# Mutating a nanobody against a UbiC transcription regulator-associated domain

Target, a UbiC transcription regulator-associated domain-containing protein from Erysipelotrichaceae: MNMEDVHIVKELDKFSSVTHAIRAQGLHFSYKILICEVQEANRRISKQLGLSLASKVFCLKKIRIVEGKPRSIETTYVDYRKVPGIEKHDFTDQSFYDKIKELYGLESTKSEEEIFIVEANEEEKEILELQEDDNEVLLIKGKAYTDNDVSPLEYFELIAIPSFYRFRSVMPYE

Starting nanobody: DVQLQASGGGSVQAGGSLRLSCVASQNIRGFSIVGWYRQVPGSQRERVALIQLPNLTYAGSVEGRFTISRDNAKNSIYLQMNNLKPEDSAVYYCRAISRNGYWGQGTQVTVSS

Predicted structure:
């Protein structure tokens, strides 16, 4: 089977994780963890989360490998005050969202996402095993919220193989 | 603007060992990925071993025989190659990657049966 034909459908009109979409199609995935630690937020991250500069955030950065091939680099930032102790857990085979619901009762009910086509830098090309003449990737940025918060629970950035994602939206009229 | 100087290649009989060295002109702590690649004429460069902390990655064909390491104090990247086989004969290149990527000059490794 040509692995370039492997893709998932991300429903834009429903809150659905990439993990859920992969599993629904019977595909196997794993993570390679690059960062799982508490950091001080820089200016960009603090602005996205509505925090003071240098506030503590949890950072989880990982490579998602689907059917043996790296498909995305996924980074999330969460206000550490909401998830104390989270950095002590192993997310190689576990859903971050399932874990924060289990441990802290946190569940997102709304997300905002922007999708860009950008040029991969050399690190991204190496990690994603891009061909020499294939320099474009998707950049998906987003924030997720719980019902009662005006500030985001999470800010995330995803650098992804474009052919792995297929976006679908069903817009009912009226 | 980063220069990488690779050395340590040579000729060796099968079963022998070699140690490749790569010295960077700048502090290597700033590179998220460092590693060694090899190329046989007529083929694409092949990834041999990488350090992307906390992870080390090896090609299946060299796992258990090759060891990559880095010494930040000496701005150096090493590849210890043990139990060499004729199939390991290639030009070996070191690489250092951040937002930009840099290649060292090749060093020839020749393993005779």
């Amino acid at each position: 089977m040509n692995m370039e034909d492997v893709h998932i459908v991300k429903e834009l009109d429903k809150f659905s994780s990439v993990t859920h979409a992969i599993r629904a199609q019977g595909l196997h995935f794993s993570y390679k963890i690059l960062i799982c630690e508490v950091q001080e937020a820089n200016r960009r991250i603090s602005k996205q989360l509505g925090l003071s500069l240098a506030s503590k955030v949890f950072c989880l950065k990982k490579i998602r490998i689907v059917e043996g091939k790296p498909r995305s680099i996924e980074t999330t930032y969460v206000d550490y005050r909401k998830v104390p102790g989270i950095e002590k857990h192993d997310f190689t085979d576990q859903s971050f969202y399932d874990k924060i619901k289990e441990l802290y009762g946190l569940e997102s009910t709304k997300s905002e996402e922007e999708i860009f086509i950008v040029e991969a830098n050399e690190e991204e090309k190496e990690i994603l095993e891009l061909q020499e003449d294939d320099n474009e990737v998707l950049l998906i940025k987003g924030k997720a919220y719980t019902d009662n918060d005006v500030s985001p629970l999470e800010y995330f950035e995803l650098i992804a193989i474009p052919s792995f994602y297929r976006f679908r939206s069903v817009m009912p009229y009226e | 603007d980063v220069q990488l100087q690779a050395s340590g290649g040579g000729s060796v009989q099968a079963g022998g060992s070699l140690r490749l060295s790569c010295v960077a002109s700048q502090n290597i702590r700033g590179f998220s990925i460092v590693g060694w690649y090899r190329q046989v004429p007529g083929s694409q460069r092949e990834r041999v071993a990488l350090i992307q902390l906390p992870n080390l990655t090896y090609a299946g064909s060299v796992e258990g025989r090759f060891t990559i390491s880095r010494d930040n104090a000496k701005n150096s990247i090493y590849l210890q190659m043990n139990n060499l086989k004729p199939e390991d004969s290639a030009v070996y290149y070191c690489r250092a990657i951040s937002r930009n990527g840099y290649w060292g000059q090749g060093t020839q490794v020749t393993v005779s049966s």

The site has two parts. Target strands supply K32, the hydrophobic I33, L34 and I35, and C36 and I63. A helix supplies E122, E123, E126 and I127, with E129 in a nearby loop. The nanobody's CDR2 faces the strands, while CDR1, CDR3 and framework residues Y37 and R47 meet the acidic helix.

Both chains are numbered sequentially, without an antibody scheme, and all mutations are in the nanobody. Every structure and change in binding here comes from prediction, not experiment.

## 1. N55D

What happens when N55, in CDR2, becomes aspartate?

Result: Predicted binding is greatly reduced. The nanobody's N55 hydrogen-bonds to the backbone of target I33, whereas the variant cannot be placed reliably on the target. Aspartate has a similar shape but is charged and lacks the amide's hydrogen-bond donor, which may explain the loss.

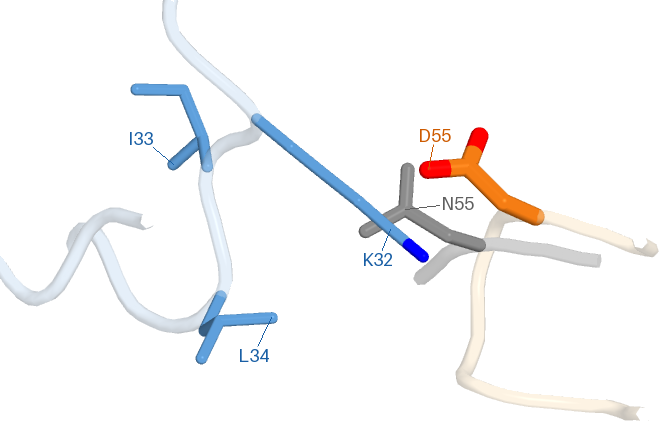
N55D beside target K32, I33 and L34, with the old side chain gray, the new one orange and target residues blue. Throughout, dashed lines are the polar contacts of just the one model drawn; only those that persist from model to model count as bonds in the text.

## 2. N55Y and I97R

How does the starting design fare with tyrosine at 55 and arginine at 97, in CDR3?

Result: The variant scores far below it, with no dependable pose. Tyrosine replaces the small amide bonded to the target backbone. Arginine looks complementary to target E122, E123 and E126, but displaces an isoleucine that rests against them. Either mutation could be responsible.

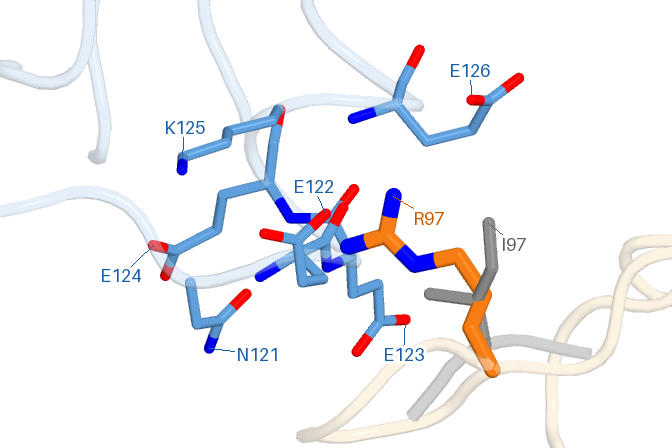
I97R near target E122, E123 and E126, with the variant laid onto the earlier design's pose.

## 3. Q52W and R99Y

What do aromatic side chains do at 52, in CDR2, and 99, in CDR3?

Result: Predicted binding is reduced. The nanobody's Q52 lies against target L34 and I127, while W52 meets K32, I63 and I127. Y99 keeps the backbone hydrogen bond to target E122 and adds contact with N121. However, nanobody N55 and T57 lose their hydrogen bonds to target I33 and K32. The bulky tryptophan may displace CDR2, though its effect is not isolated.

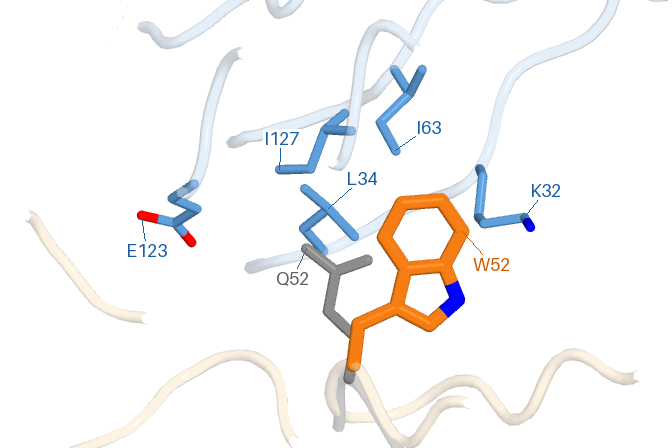
Q52W among target K32, L34, I63 and I127.

## 4. L53K and P54I

What follows from lysine at 53 and isoleucine at 54, both in CDR2?

Result: The pair scores below the starting design. The original leucine grazes target L34, and the proline grazes I33 and L34. In the variant, K53 only brushes target L34 and I35, and I54 makes no lasting contact. A charge may suit this hydrophobic stretch poorly, but this variant cannot separate the mutations.

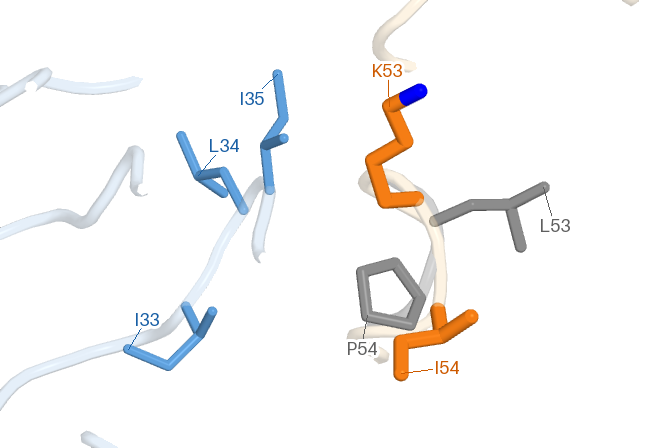
L53K and P54I beside target I33, L34 and I35.

## 5. N55M and S98Q

How do methionine at 55 and glutamine at 98, in CDR3, compare with the original residues?

Result: Predicted binding is sharply reduced, and the placement becomes uncertain. Methionine cannot reproduce asparagine's side-chain hydrogen bond to target I33. The nanobody's S98 bonds to target E123 through its backbone, which glutamine could in principle also do. Suspicion falls on position 55, without proof.

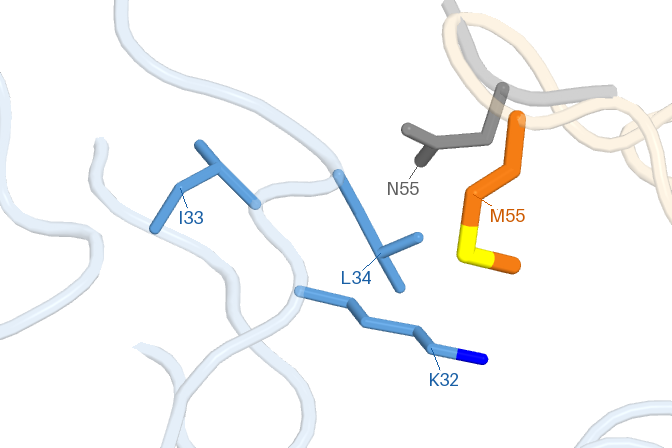
N55M beside target K32, I33 and L34.

## 6. P54I

What does isoleucine at 54 do by itself?

Result: Predicted binding is improved, and this becomes the best design so far. Where proline only skims target I33 and L34, isoleucine sits against both and forms a backbone-to-backbone hydrogen bond with L34. Proline has no backbone NH, so replacing it plausibly lets CDR2 pair with the strand.

Nanobody L53 also settles against target L34 and I35, and nanobody I33 reaches target E123. In exchange, the nanobody's Q52 loosens from target L34 and I127, and its N55 loses the backbone bond. This outcome points to L53K as the liability in variant 4.

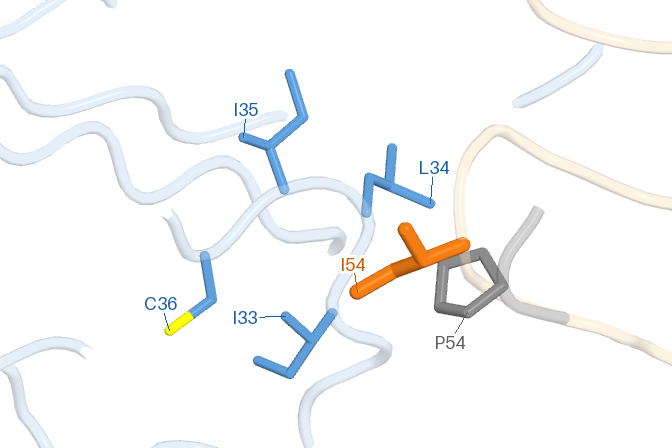
P54I alongside target I33, L34, I35 and C36.

## 7. L50P and L53F

With P54I carried forward, what comes of proline at 50 and phenylalanine at 53, both in CDR2?

Result: This variant scores far below the best design so far and has no trustworthy pose. Before mutation, L50 lightly touches target E126 and L53 nestles against target L34 and I35. Proline could distort the start of CDR2, or the ring could be too bulky; the two effects cannot be separated.

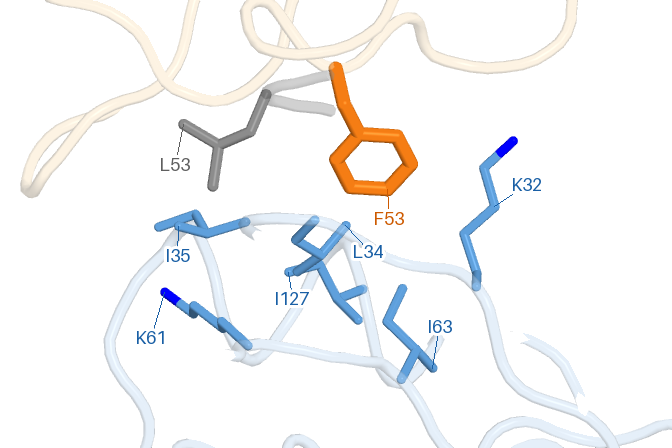
L53F near target L34, I35, K61 and I63.

## 8. N55D

How does aspartate at 55 fare in the design carrying P54I?

Result: Predicted binding is reduced. Both asparagine and aspartate lie against target K32, and the new charge forms no salt bridge with it. Nanobody R47 also loses its close packing with target E129. With the backbone bond from position 55 already absent, that bond cannot be the whole reason asparagine is favored, and the contacts offer no clear alternative.

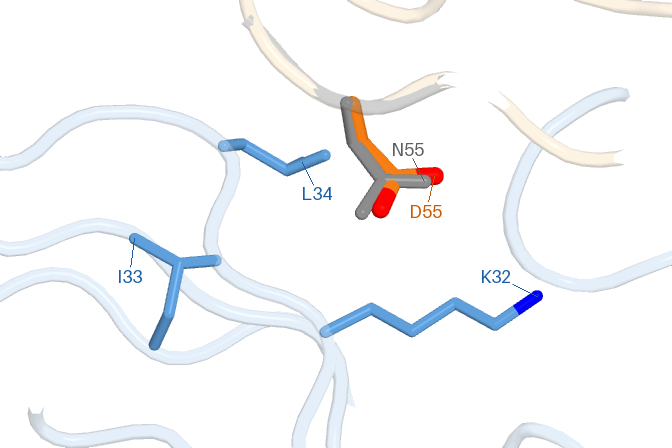
N55D in the P54I design, beside target K32, I33 and L34.

## 9. R99K and G101S

What is the effect of lysine at 99 and serine at 101, both in CDR3?

Result: The variant scores above the best design so far, and both mutations are kept. In this design R99 only brushes target E122, as does the lysine replacing it. Serine turns glycine's faint contact with E122 into firmer packing, although nanobody R47 loses its salt bridge to target E129. The added side chain may fill a small gap, but neither mutation can be credited alone.

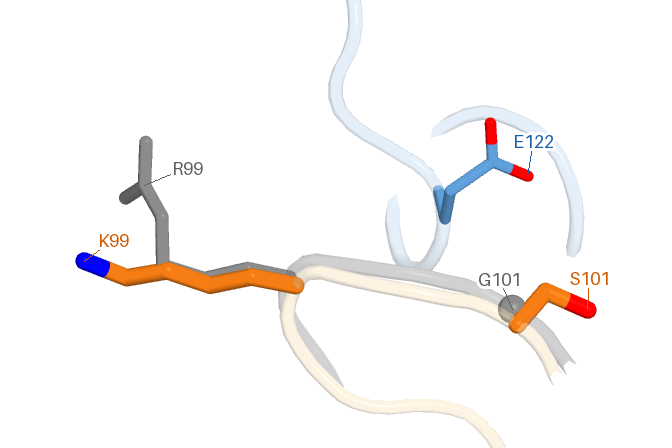
G101S and R99K near target E122.

## 10. I33R

What happens when the nanobody's I33, in CDR1, becomes arginine?

Result: A large reduction in predicted binding follows, with no reliable pose. The isoleucine rests on target E123, E126 and I127. Despite the surrounding negative charge, this spot probably needs a compact hydrophobic group to cover I127 and the glutamates' carbon chains.

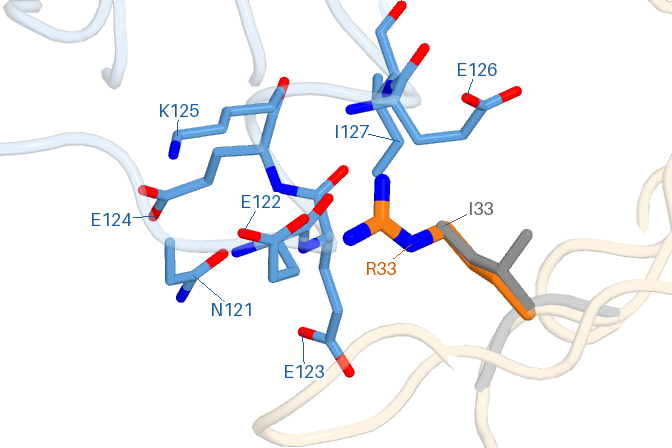
Nanobody I33R near target E123, E126 and I127, with the variant laid onto the earlier design's pose.

## 11. N55I

How does isoleucine at 55 compare with asparagine?

Result: It scores far below the best design so far. Both side chains contact target K32 and L34, but neighboring nanobody I54 loses its packing with target I33 and its backbone bond to L34. Nanobody R47 shifts too, trading packing against target E126 for a bond to its backbone and a salt bridge with E129. Asparagine may support a loop shape that the other residues tried here do not.

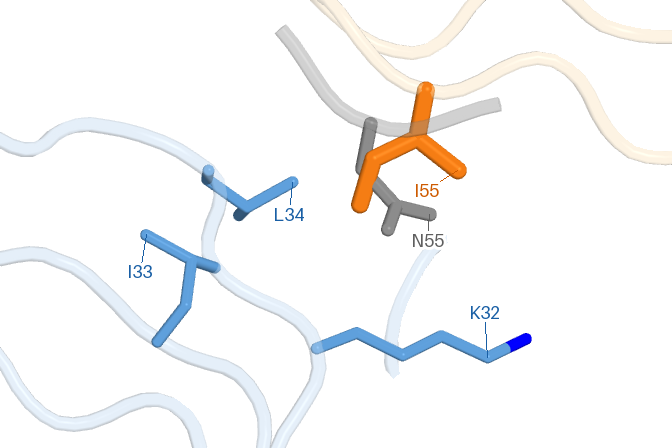
N55I beside target K32, I33 and L34.

## 12. Q52M

What does methionine do at position 52?

Result: Predicted binding is improved, and Q52M joins P54I, R99K and G101S. Glutamine only grazes target L34, I63 and I127, whereas methionine fits against I63. Nanobody R47 also regains its salt bridge to target E129. A flexible nonpolar chain probably suits this hydrophobic patch without the bulk of the tryptophan in variant 3.

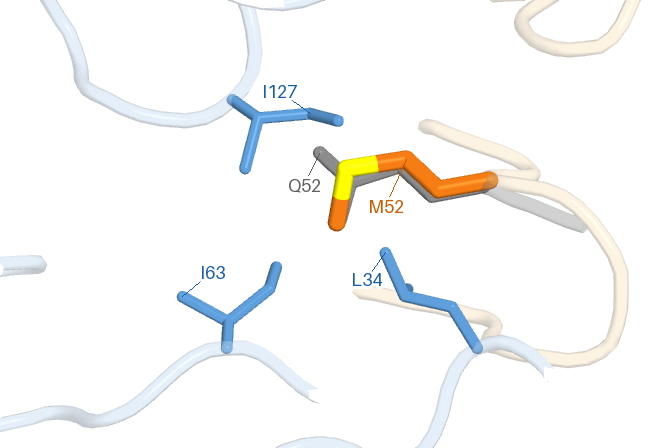
Q52M among target L34, I63 and I127.

## 13. L53G

What happens when position 53 loses its side chain?

Result: The variant scores below the best design so far. Leucine covers target L34 and I35, while glycine only skims L34. Nanobody T57 loses its hydrogen bond to target K32, and R47 its packing with target E129. Backbone bonds from nanobody S98 and K99 to target E123 and E122 return but do not compensate. Leucine likely both covers the strand and steadies CDR2.

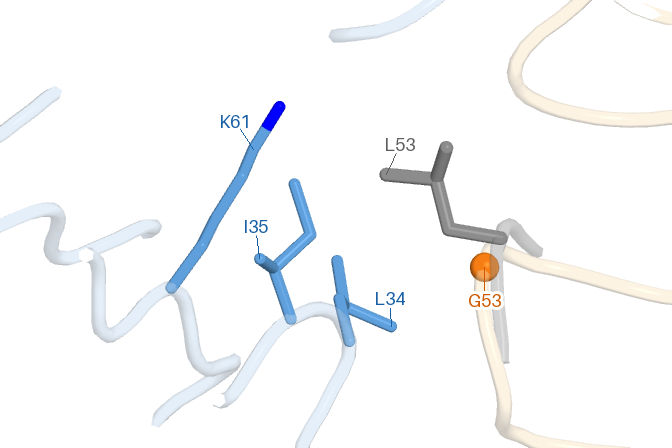
L53G near target L34, I35 and K61.

## 14. T57I

How does isoleucine fare in place of threonine at 57, in CDR2?

Result: Predicted binding is greatly reduced. Threonine hydrogen-bonds to target K32; isoleucine, also branched but without a hydroxyl, has no stable target contact. Nanobody M52 moves from target I63 to L34, and I54 and R47 lose packing with target I33 and E129, respectively. Although nanobody N55 and S98 recover their original hydrogen bonds, the hydroxyl appears important for positioning CDR2.

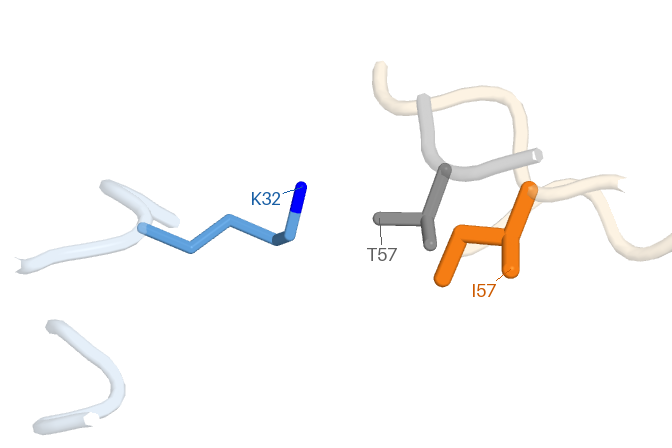
T57I beside target K32.

## 15. S32T and R95H

What follows from threonine at nanobody position 32, in CDR1, and histidine at 95, in CDR3?

Result: Predicted binding is essentially unchanged, and neither mutation is kept. Serine's hydrogen bond to target E123 gives way to packing by threonine. Arginine's salt bridges to target E122 and E126 become a faint histidine contact with E126. Nanobody Y37 and R47 also lose packing with target E126 and E129, respectively. The contacts do not explain why these losses cost so little.

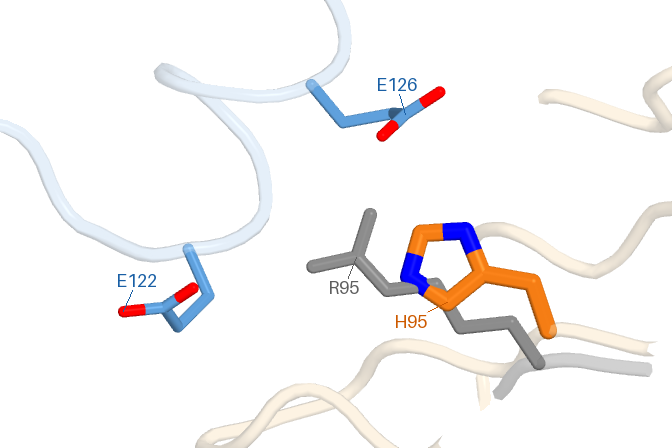
R95H near target E122 and E126.

## What this target wants

The best design overall is variant 12, carrying Q52M, P54I, R99K and G101S. It scores far above the starting nanobody, and its interface is predicted with confidence.

Final nanobody: DVQLQASGGGSVQAGGSLRLSCVASQNIRGFSIVGWYRQVPGSQRERVALIMLINLTYAGSVEGRFTISRDNAKNSIYLQMNNLKPEDSAVYYCRAISKNSYWGQGTQVTVSS

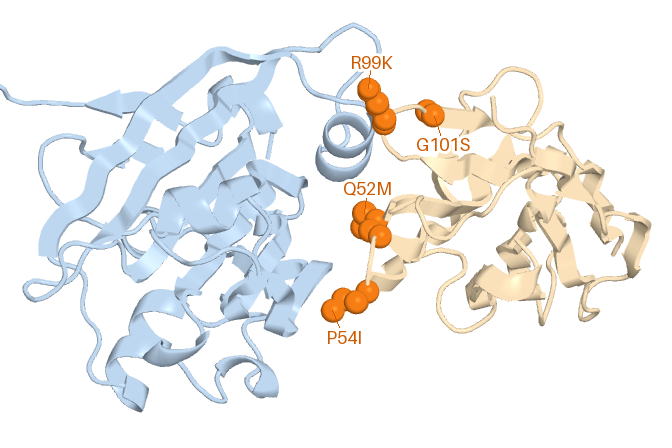
The final complex, with the target pale blue, the nanobody pale orange and side chains that differ from the start as orange spheres.

Along the target's strands, the predictions favor medium-sized hydrophobic side chains in CDR2: M52 against target I63, L53 against L34 and I35, and I54 against I33 and L34, with its backbone free to bond to L34. Beside them, they favor the nanobody's neutral polar N55 and the hydroxyl of T57, which bonds to target K32.

On the acidic helix, the modelled interface pairs hydrophobic cover from nanobody I33 and I97 with polar contacts from Y37 to target E126 and from R47 to E126 and E129. Nanobody K99 and S101 are favored as a pair near target E122. The nanobody's S32 and R95 also bond to the glutamates, but tolerate joint replacement.

The predictions argue against replacing nanobody N55, removing the hydroxyl at 57, or putting glycine or lysine at 53. They also disfavor arginine at nanobody position 33: even on this acidic surface, adding a positive charge is no substitute for a hydrophobic side chain that fits.